# Editing an antibody Fv against a DUF4437 protein

The target was a DUF4437 domain-containing protein from Streptomycetaceae.

Target sequence: MMNPIDEEMRDMRNDKQEIIMPVADLKWEDMHPGSPQQFSVLWGDPDEGPFGMLLKQPGAGFEAGLHTHASDYHAVLVQGTWIHTVEGDSSTPTELTPGAYVFQPAWQYHNEKFPGSGDCIIYIHQLGKSDYIPKASHDSAAPSEDTQVGD

Starting Fv, with heavy (HC) and light (LC) chains each numbered sequentially: VH: QVHLVQSGSELKKPGASVKVSCKASGYLFNLEYVKWVRQAPGQGLEWMGWINIANGPPAYAQGFTGRFVFSLDTSVDTAFLEISSLKTEDTGIYYCATVVPPPGESPLNPHFSKDVWGRGTLVTVSS VL: QSVLTQPPSASGTPGQSVNISCSGSSSIIGNNYMYWYQQLPGTAPKLLIYRDNKRASGVPDRFSGSKSDTSASLAISGLRSEDEADYYCATSGSGSVNNLFGGGTKLTVL

This is the structural model for those sequences.
Amino acid sequence: MMNPIDEEMRDMRNDKQEIIMPVADLKWEDMHPGSPQQFSVLWGDPDEGPFGMLLKQPGAGFEAGLHTHASDYHAVLVQGTWIHTVEGDSSTPTELTPGAYVFQPAWQYHNEKFPGSGDCIIYIHQLGKSDYIPKASHDSAAPSEDTQVGD
Amino acid sequence: QVHLVQSGSELKKPGASVKVSCKASGYLFNLEYVKWVRQAPGQGLEWMGWINIANGPPAYAQGFTGRFVFSLDTSVDTAFLEISSLKTEDTGIYYCATVVPPPGESPLNPHFSKDVWGRGTLVTVSS
Amino acid sequence: QSVLTQPPSASGTPGQSVNISCSGSSSIIGNNYMYWYQQLPGTAPKLLIYRDNKRASGVPDRFSGSKSDTSASLAISGLRSEDEADYYCATSGSGSVNNLFGGGTKLTVL
Repeated sequence: MMNPIDEEMRDMRNDKQEIIMPVADLKWEDMHPGSPQQFSVLWGDPDEGPFGMLLKQPGAGFEAGLHTHASDYHAVLVQGTWIHTVEGDSSTPTELTPGAYVFQPAWQYHNEKFPGSGDCIIYIHQLGKSDYIPKASHDSAAPSEDTQVGD
Repeated sequence: QVHLVQSGSELKKPGASVKVSCKASGYLFNLEYVKWVRQAPGQGLEWMGWINIANGPPAYAQGFTGRFVFSLDTSVDTAFLEISSLKTEDTGIYYCATVVPPPGESPLNPHFSKDVWGRGTLVTVSS
Repeated sequence: QSVLTQPPSASGTPGQSVNISCSGSSSIIGNNYMYWYQQLPGTAPKLLIYRDNKRASGVPDRFSGSKSDTSASLAISGLRSEDEADYYCATSGSGSVNNLFGGGTKLTVL
């Protein structure tokens, strides 16, 4: 016979299930058919958000290009070497190593580079639907950081 | 509509070089990459690799890390494949391809993305 | 290295169904999503199936895909003469540095 406290705890439990996924059970999807960029959705729905995924990027200097997202994301580097840069930041870029954390706010243009010799794996928690909004670099009047003329 | 227009057939001798072009119409070159695929006569399709449009270096599949060079000229929205020191086994059709996601859709759901291929360029290498 | 193996040919008559198989190791097929491409004579390949069993945009529902740990299958029901083509299975494979395509199957519609 279950006591009253155990019955109350059962009533407060939501319908969520634990997720336990050994590395051998991960299922990798190509970003596009035949792409060396791959991902594995761990939880949530990337078509609506929020969601969590592992993102696998090739190394050898691959570059994501200047882009932004409509939602914030939190990221932890799991494997490899990662350079994350924000548009307008002239500081020397830092090569991130596993365990590093990045918070990327929505609508801020940023770039990613992967200088290591092997694949780079990043855990990403994005607060809205997945997206990739590239900056139109060739025909756009991007904000200039060079103001030496004194406006 | 997005199209990839490839340069015409090439007839070359062993030891020569060839440069195949792949010109995009529309806004393809604001996207992530262009892929190259080879099809030898009577053979299946082979991924050769791809080039990242955002100024990253090209990436080559195993077996294509020498005489094969991908490049871009974004001022004319054109990708290039150059093959040096041509061999008779380089004979085949060379395709360029990309994927065009529709605006506002998830890039992680390829159902909405359009698979776009050039018509291919026949390169014949014979003595 | 493990490769995707397809029969070199298949045949059927209009209105019938045909299956095209694709075999490989569980580390290649079981652990990755499978794709199918159609190549009509003299044309570039076209994506038919992604994520094992999902149809690409504009692909008729008479095309369907299925998969087990070591095998994938493309089924074509209501076969039409316009389906005469080469069909390739494909997968990402680990690291995407090897040939990702099967050898291809020439489908003849009699």

All structures and binding outcomes described here were computed, not measured.

## 1. LC Asn99→Leu

In the computational screen, LC Asn99→Leu was predicted to strengthen binding. The CDR-L3 asparagine had made no lasting contact, whereas leucine rested against target Pro33 and Gly34, whose ring and exposed backbone probably suited a nonpolar partner. HC Glu105 also gained a salt bridge to target Lys129. This mutant became the current lead.

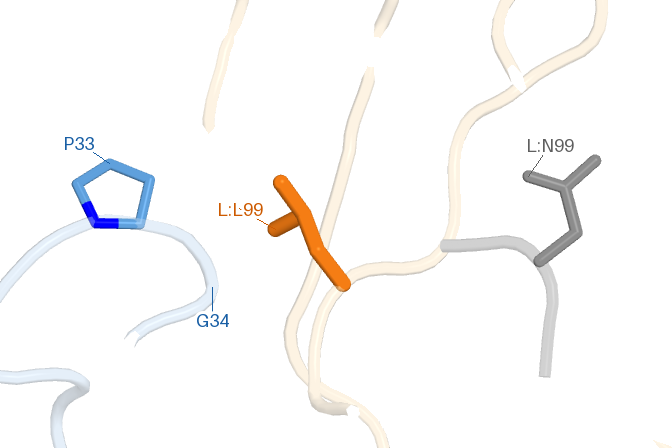
LC Asn99→Leu beside target Pro33 and Gly34, with the old side chain gray, the new one orange and target residues blue. Each close-up shows one of several predicted models, with close polar atoms joined by dashes; the text follows the consensus of the predictions, so the two can differ.

## 2. HC Gly56→Leu / HC Gly104→Gln

Per the model, HC Gly56→Leu / HC Gly104→Gln lowered affinity sharply. In CDR-H2, glycine had only grazed target Gly61. Leucine reached target Pro58 and Phe62, but HC Trp50 lost both and HC Asn52 lost the latter, suggesting competition for one hydrophobic patch. In CDR-H3, glutamine gave up glycine's backbone hydrogen bond to target Lys129. The pose shifted, and neither edit was kept.

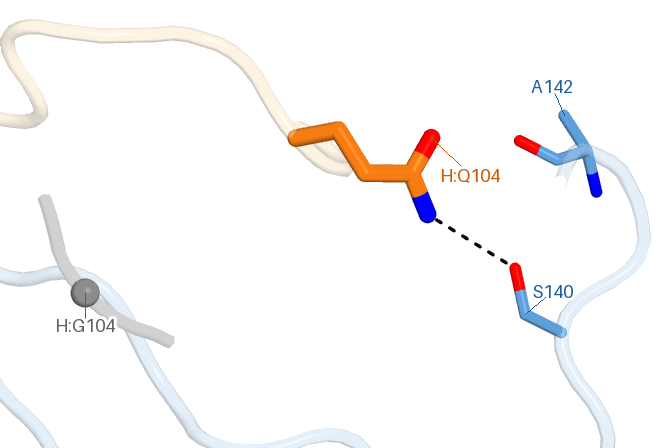
HC Gly104→Gln, shown with target Ser140 and Ala142.

## 3. HC Phe29→Ser / HC Asn109→Leu

Introducing HC Phe29→Ser / HC Asn109→Leu greatly lowered predicted affinity. The CDR-H1 phenylalanine had lain against target Pro134 and Ala136, and the CDR-H3 asparagine had hydrogen-bonded to target Asp47, which a leucine side chain cannot do. The mutant could not be placed reliably on the target, so its contacts were unknown. It was discarded.

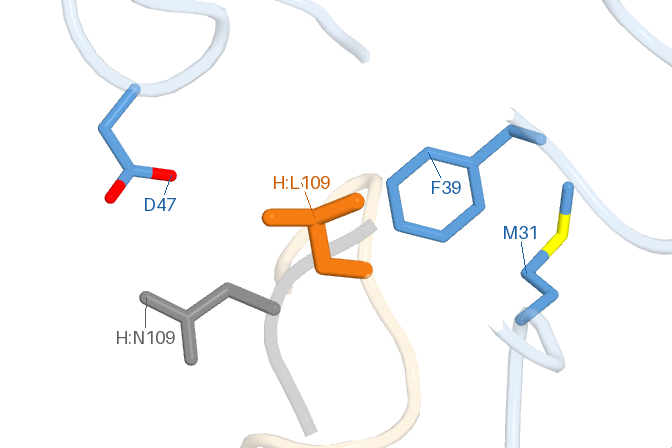
HC Asn109→Leu overlaid on the current lead's pose, near target Met31, Phe39 and Asp47.

## 4. HC Glu32→Gln / LC Tyr33→Phe

HC Glu32→Gln / LC Tyr33→Phe yielded a binder expected to grip more firmly than the current lead. In CDR-H1, glutamate had brushed target Gln37 and Tyr132; glutamine brushed only the tyrosine. In CDR-L1, either ring lay against target Lys27 and Glu29. Shedding a charge and a hydroxyl may have made burial easier, but the contacts did not explain the gain. Both edits were carried forward.

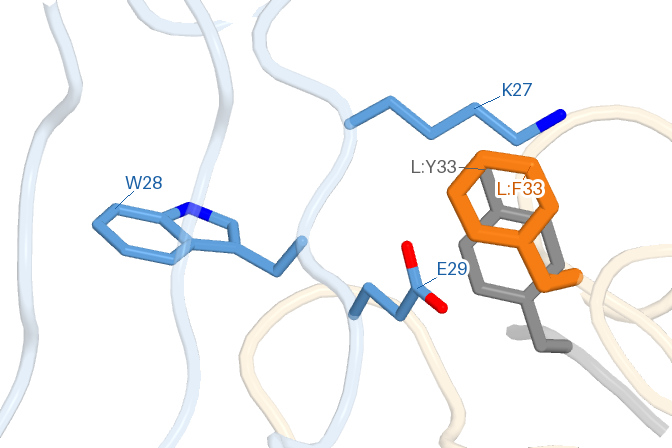
LC Tyr33→Phe beside target Lys27, Trp28 and Glu29.

## 5. LC Gly30→Ser

For LC Gly30→Ser, computed binding moved in neither direction. Both CDR-L1 residues only skimmed target Lys27, so the added hydroxyl apparently found no partner. Although HC Gln32 settled closer to target Tyr132, the current lead stood.

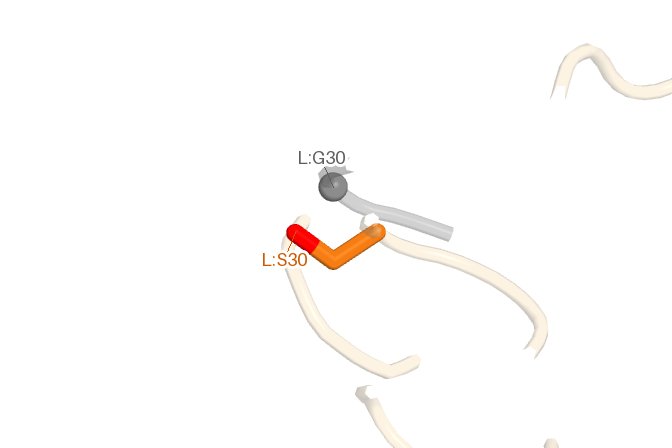
LC Gly30→Ser, with no target residue close enough to draw.

## 6. HC Tyr33→Arg / HC Ser113→Ala

HC Tyr33→Arg / HC Ser113→Ala was predicted to weaken binding severely. The CDR-H1 tyrosine had covered target Ser35 and Pro36; arginine instead hydrogen-bonded to target Gln37. In CDR-H3, alanine lost serine's faint contact with target His32.

The pose moved, adding some LC packing but separating HC Trp50 from target Pro58 and Phe62 and breaking the bond from HC Gly104 to target Lys129. A flexible cation may have been a poor substitute for a ring against proline, though neither edit was tested alone. Both were dropped.

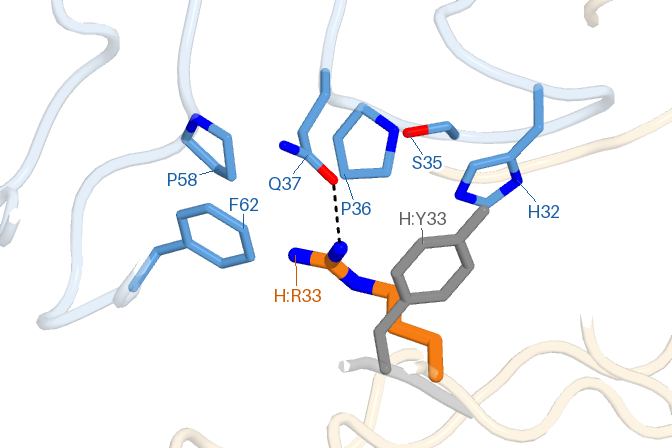
HC Tyr33→Arg among target His32, Ser35, Pro36, Gln37, Pro58 and Phe62.

## 7. HC Leu28→Tyr / LC Leu99→Glu

According to the model, HC Leu28→Tyr / LC Leu99→Glu reduced affinity. In a shifted pose, the CDR-H1 edit exchanged light contacts with target Ala136 and Ser137 for packing against target Ala142, and HC Ser106 gained a hydrogen bond to target Ser130. LC Glu99 kept target Gly34 but lost target Pro33, plausibly because a carboxylate suited that nonpolar ring poorly. The pair was not retained.

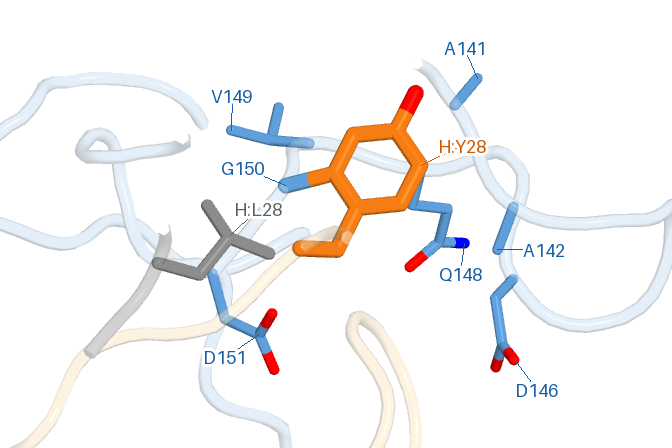
HC Leu28→Tyr with target residues including Ala141, Ala142 and Asp146.

## 8. HC Leu31→Lys / HC Gly104→Ala

Putting HC Leu31→Lys / HC Gly104→Ala into the binder lowered its modelled affinity. The CDR-H1 lysine met target Gly65 as leucine had. Alanine lost the backbone bond to target Lys129 and merely grazed target Asp131 and Ile133.

As the pose changed, HC Pro107 reached target Met31, but HC Trp50 left target Pro58 and Phe62, and HC Asn52 lost its bond to the target Glu63 backbone. These indirect losses may have mattered most. The current lead remained.

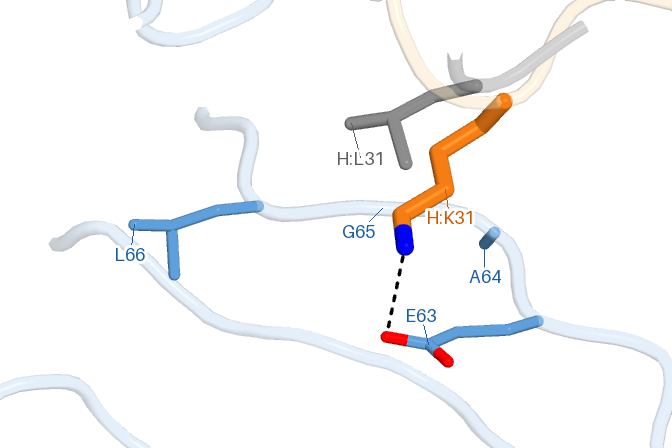
HC Leu31→Lys alongside target Glu63, Ala64, Gly65 and Leu66.

## 9. HC Ser113→Leu

HC Ser113→Leu gave a binder predicted to hold about as firmly as the current lead. Serine had lightly touched target His32, and leucine added only a glancing contact with target Met31. HC Tyr33 gained packing against target His32 and LC Tyr35 a hydrogen bond to target Asp30, without evident benefit. Serine stayed.

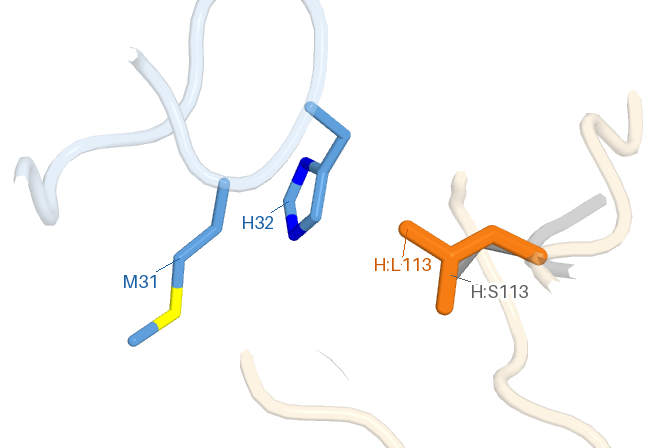
HC Ser113→Leu near target Met31 and His32.

## 10. HC Gly104→Ile

With HC Gly104→Ile, predicted binding stayed level. The pose shifted, and the backbone bond to target Lys129 gave way to marginal contacts with target Trp107 and Ile133. That bond therefore seemed dispensable, and losing glycine could not by itself explain mutants 2 and 8. The edit was not adopted.

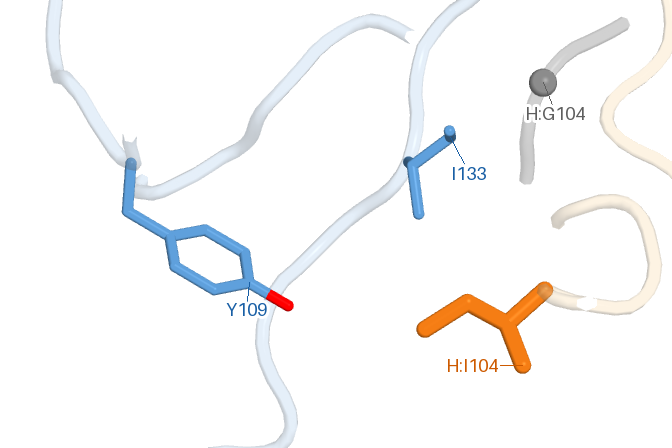
HC Gly104→Ile, shown with target Tyr109 and Ile133.

## 11. HC Ala54→Val / LC Lys54→Glu

In the screen, HC Ala54→Val / LC Lys54→Glu was predicted to tighten binding. In CDR-H2, valine kept alanine's contact with target Glu63 and also reached target Gly65, perhaps filling a small gap. Neither CDR-L2 residue contacted the target consistently, although a charge reversal can act at a distance. The credit could not be divided, and both edits entered the current lead.

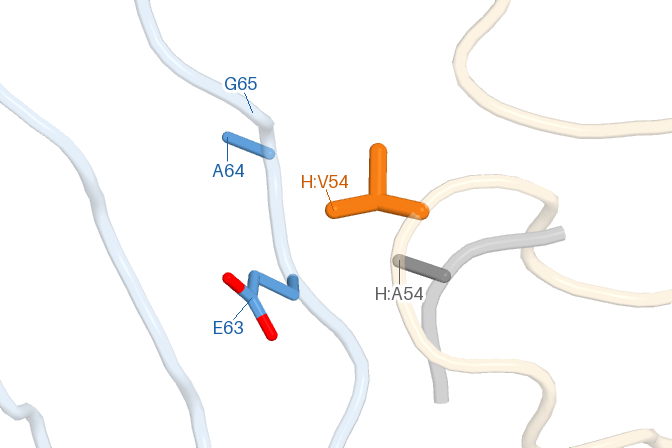
HC Ala54→Val beside target Glu63, Ala64 and Gly65.

## 12. HC Phe29→Ser

Per the model, HC Phe29→Ser probably did not alter affinity. By now the phenylalanine only brushed target Ser137, and serine lay loosely along target Pro134 through Ser137. This pointed to HC Asn109→Leu as the likelier cause of the loss in mutant 3, though the background had since changed. Phenylalanine was retained.

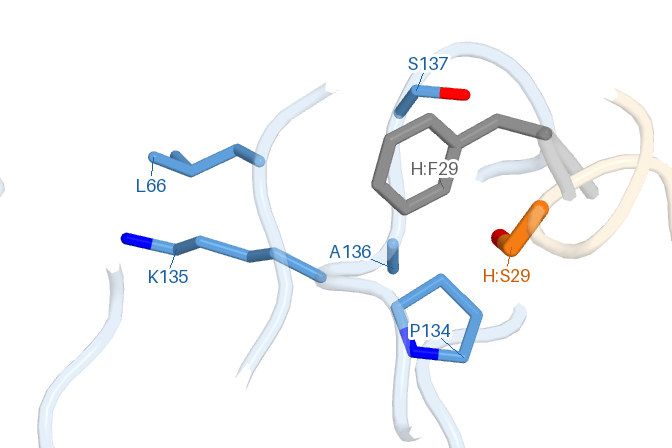
HC Phe29→Ser near target Leu66 and Pro134 through Ser137.

## 13. HC His111→Arg

Introducing HC His111→Arg kept predicted affinity about the same. Neither CDR-H3 residue engaged the target steadily, so the added charge presumably had little to act on. HC Leu108 picked up target Phe51, but the current lead was unchanged.

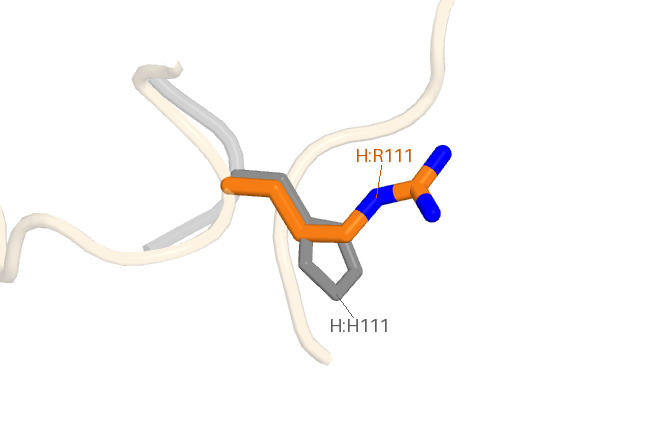
HC His111→Arg, with no target residue near enough to show.

## 14. HC Pro57→Val / HC Pro101→Ile

HC Pro57→Val / HC Pro101→Ile produced a binder expected to hold more tightly than the current lead. The CDR-H2 valine kept proline's slight contacts with target Ala60 and Gly61 but not target Phe62. The CDR-H3 isoleucine lost proline's faint touch on target Tyr132.

The new contacts lay elsewhere. HC Gly104 and HC Glu105 formed backbone-to-backbone hydrogen bonds with target Tyr132, and HC Pro103 met target Pro134, while HC Pro107 left target Ser130. Proline restricts the backbone, so removing one or both may have let the loops settle better. Both edits were kept.

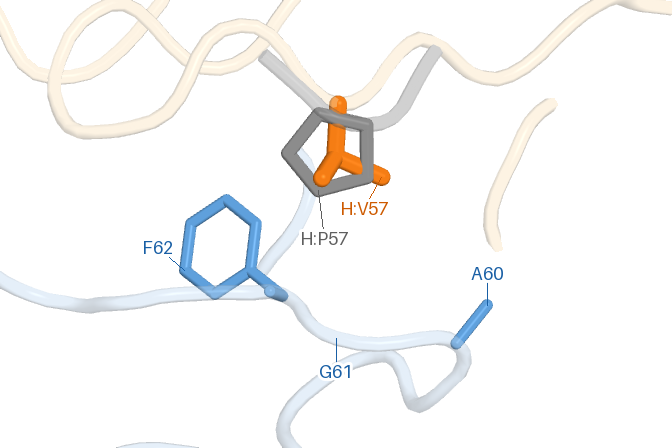
HC Pro57→Val beside target Ala60, Gly61 and Phe62.

## 15. HC Tyr33→Leu / LC Phe33→Asn

For HC Tyr33→Leu / LC Phe33→Asn, computed binding showed no clear change. Leucine kept target Pro36 and exchanged target Ser35 for target Phe62. Asparagine replaced the ring's packing along target Lys27, Trp28 and Glu29 with hydrogen bonds to target Glu29 and the backbone of target Asp30, against which it also rested.

In the shifted pose, HC Lys35 and LC Tyr35 gained hydrogen bonds, while HC Trp50 lost target Pro58, HC Ser113 its bond to target His32, and LC Arg51 its salt bridge to target Glu29. Gains and losses apparently cancelled, and the current lead stood.

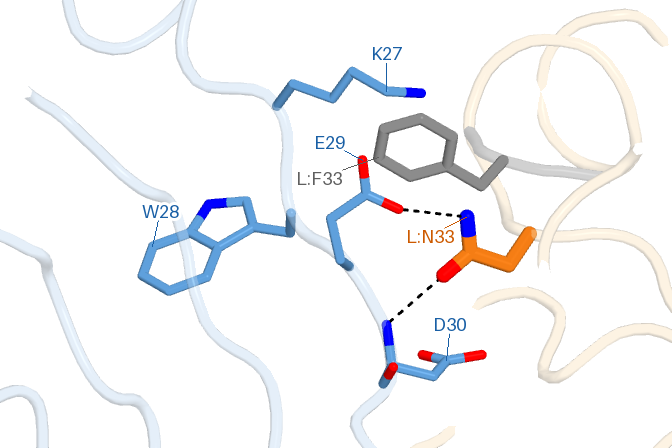
LC Phe33→Asn alongside target Lys27 through Asp30.

## The final design and what the target favored

Mutant 14 was the best design, predicted to bind far better than the start. It carried HC Glu32→Gln / HC Ala54→Val / HC Pro57→Val / HC Pro101→Ile / LC Tyr33→Phe / LC Lys54→Glu / LC Asn99→Leu.

Final sequence: VH: QVHLVQSGSELKKPGASVKVSCKASGYLFNLQYVKWVRQAPGQGLEWMGWINIVNGVPAYAQGFTGRFVFSLDTSVDTAFLEISSLKTEDTGIYYCATVVIPPGESPLNPHFSKDVWGRGTLVTVSS VL: QSVLTQPPSASGTPGQSVNISCSGSSSIIGNNFMYWYQQLPGTAPKLLIYRDNERASGVPDRFSGSKSDTSASLAISGLRSEDEADYYCATSGSGSVNLLFGGGTKLTVL

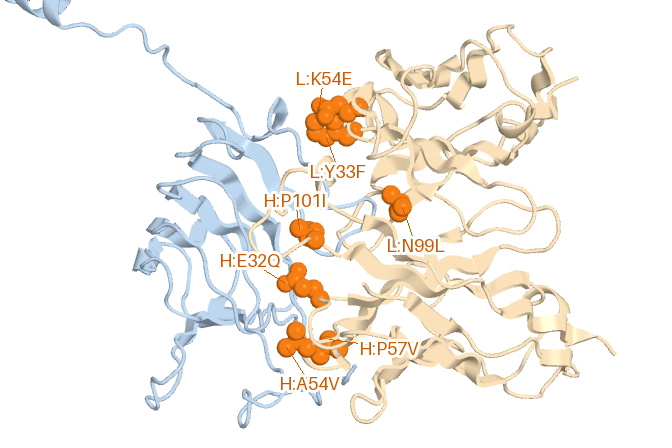
The final complex, with the target pale blue, the binder pale orange and side chains that differ from the start as orange spheres.

The predictions favored nonpolar cover for the target's loop from Pro33 to Pro36. LC Leu99, the only improvement isolated, supplied this alongside LC Tyr35, LC Tyr37, LC Leu47, HC Trp47 and HC Tyr33. The confidently modelled interface also rested on aromatic HC Trp50 against target Pro36, Pro58 and Phe62, and on aliphatic HC Leu108 among target Met31, Phe39, Pro46, Phe51 and Met53.

Polar partners complemented this packing: HC Asn109 for target Asp47, HC Asn52 for the target Glu63 backbone, LC Arg51 for target Glu29, and HC Gln32 and the CDR-H3 backbone for target Tyr132. Neutral HC Gln32 with LC Phe33, branched HC Val54 with LC Glu54, and the two proline replacements were favored, but tested only as pairs.

The predictions argued against charge at LC position 99 or HC position 33, bulk at HC position 56, and a nonpolar residue at HC position 109, although each warning came from paired edits. They consistently disfavored poses that pulled HC Trp50 away from both target Pro58 and Phe62.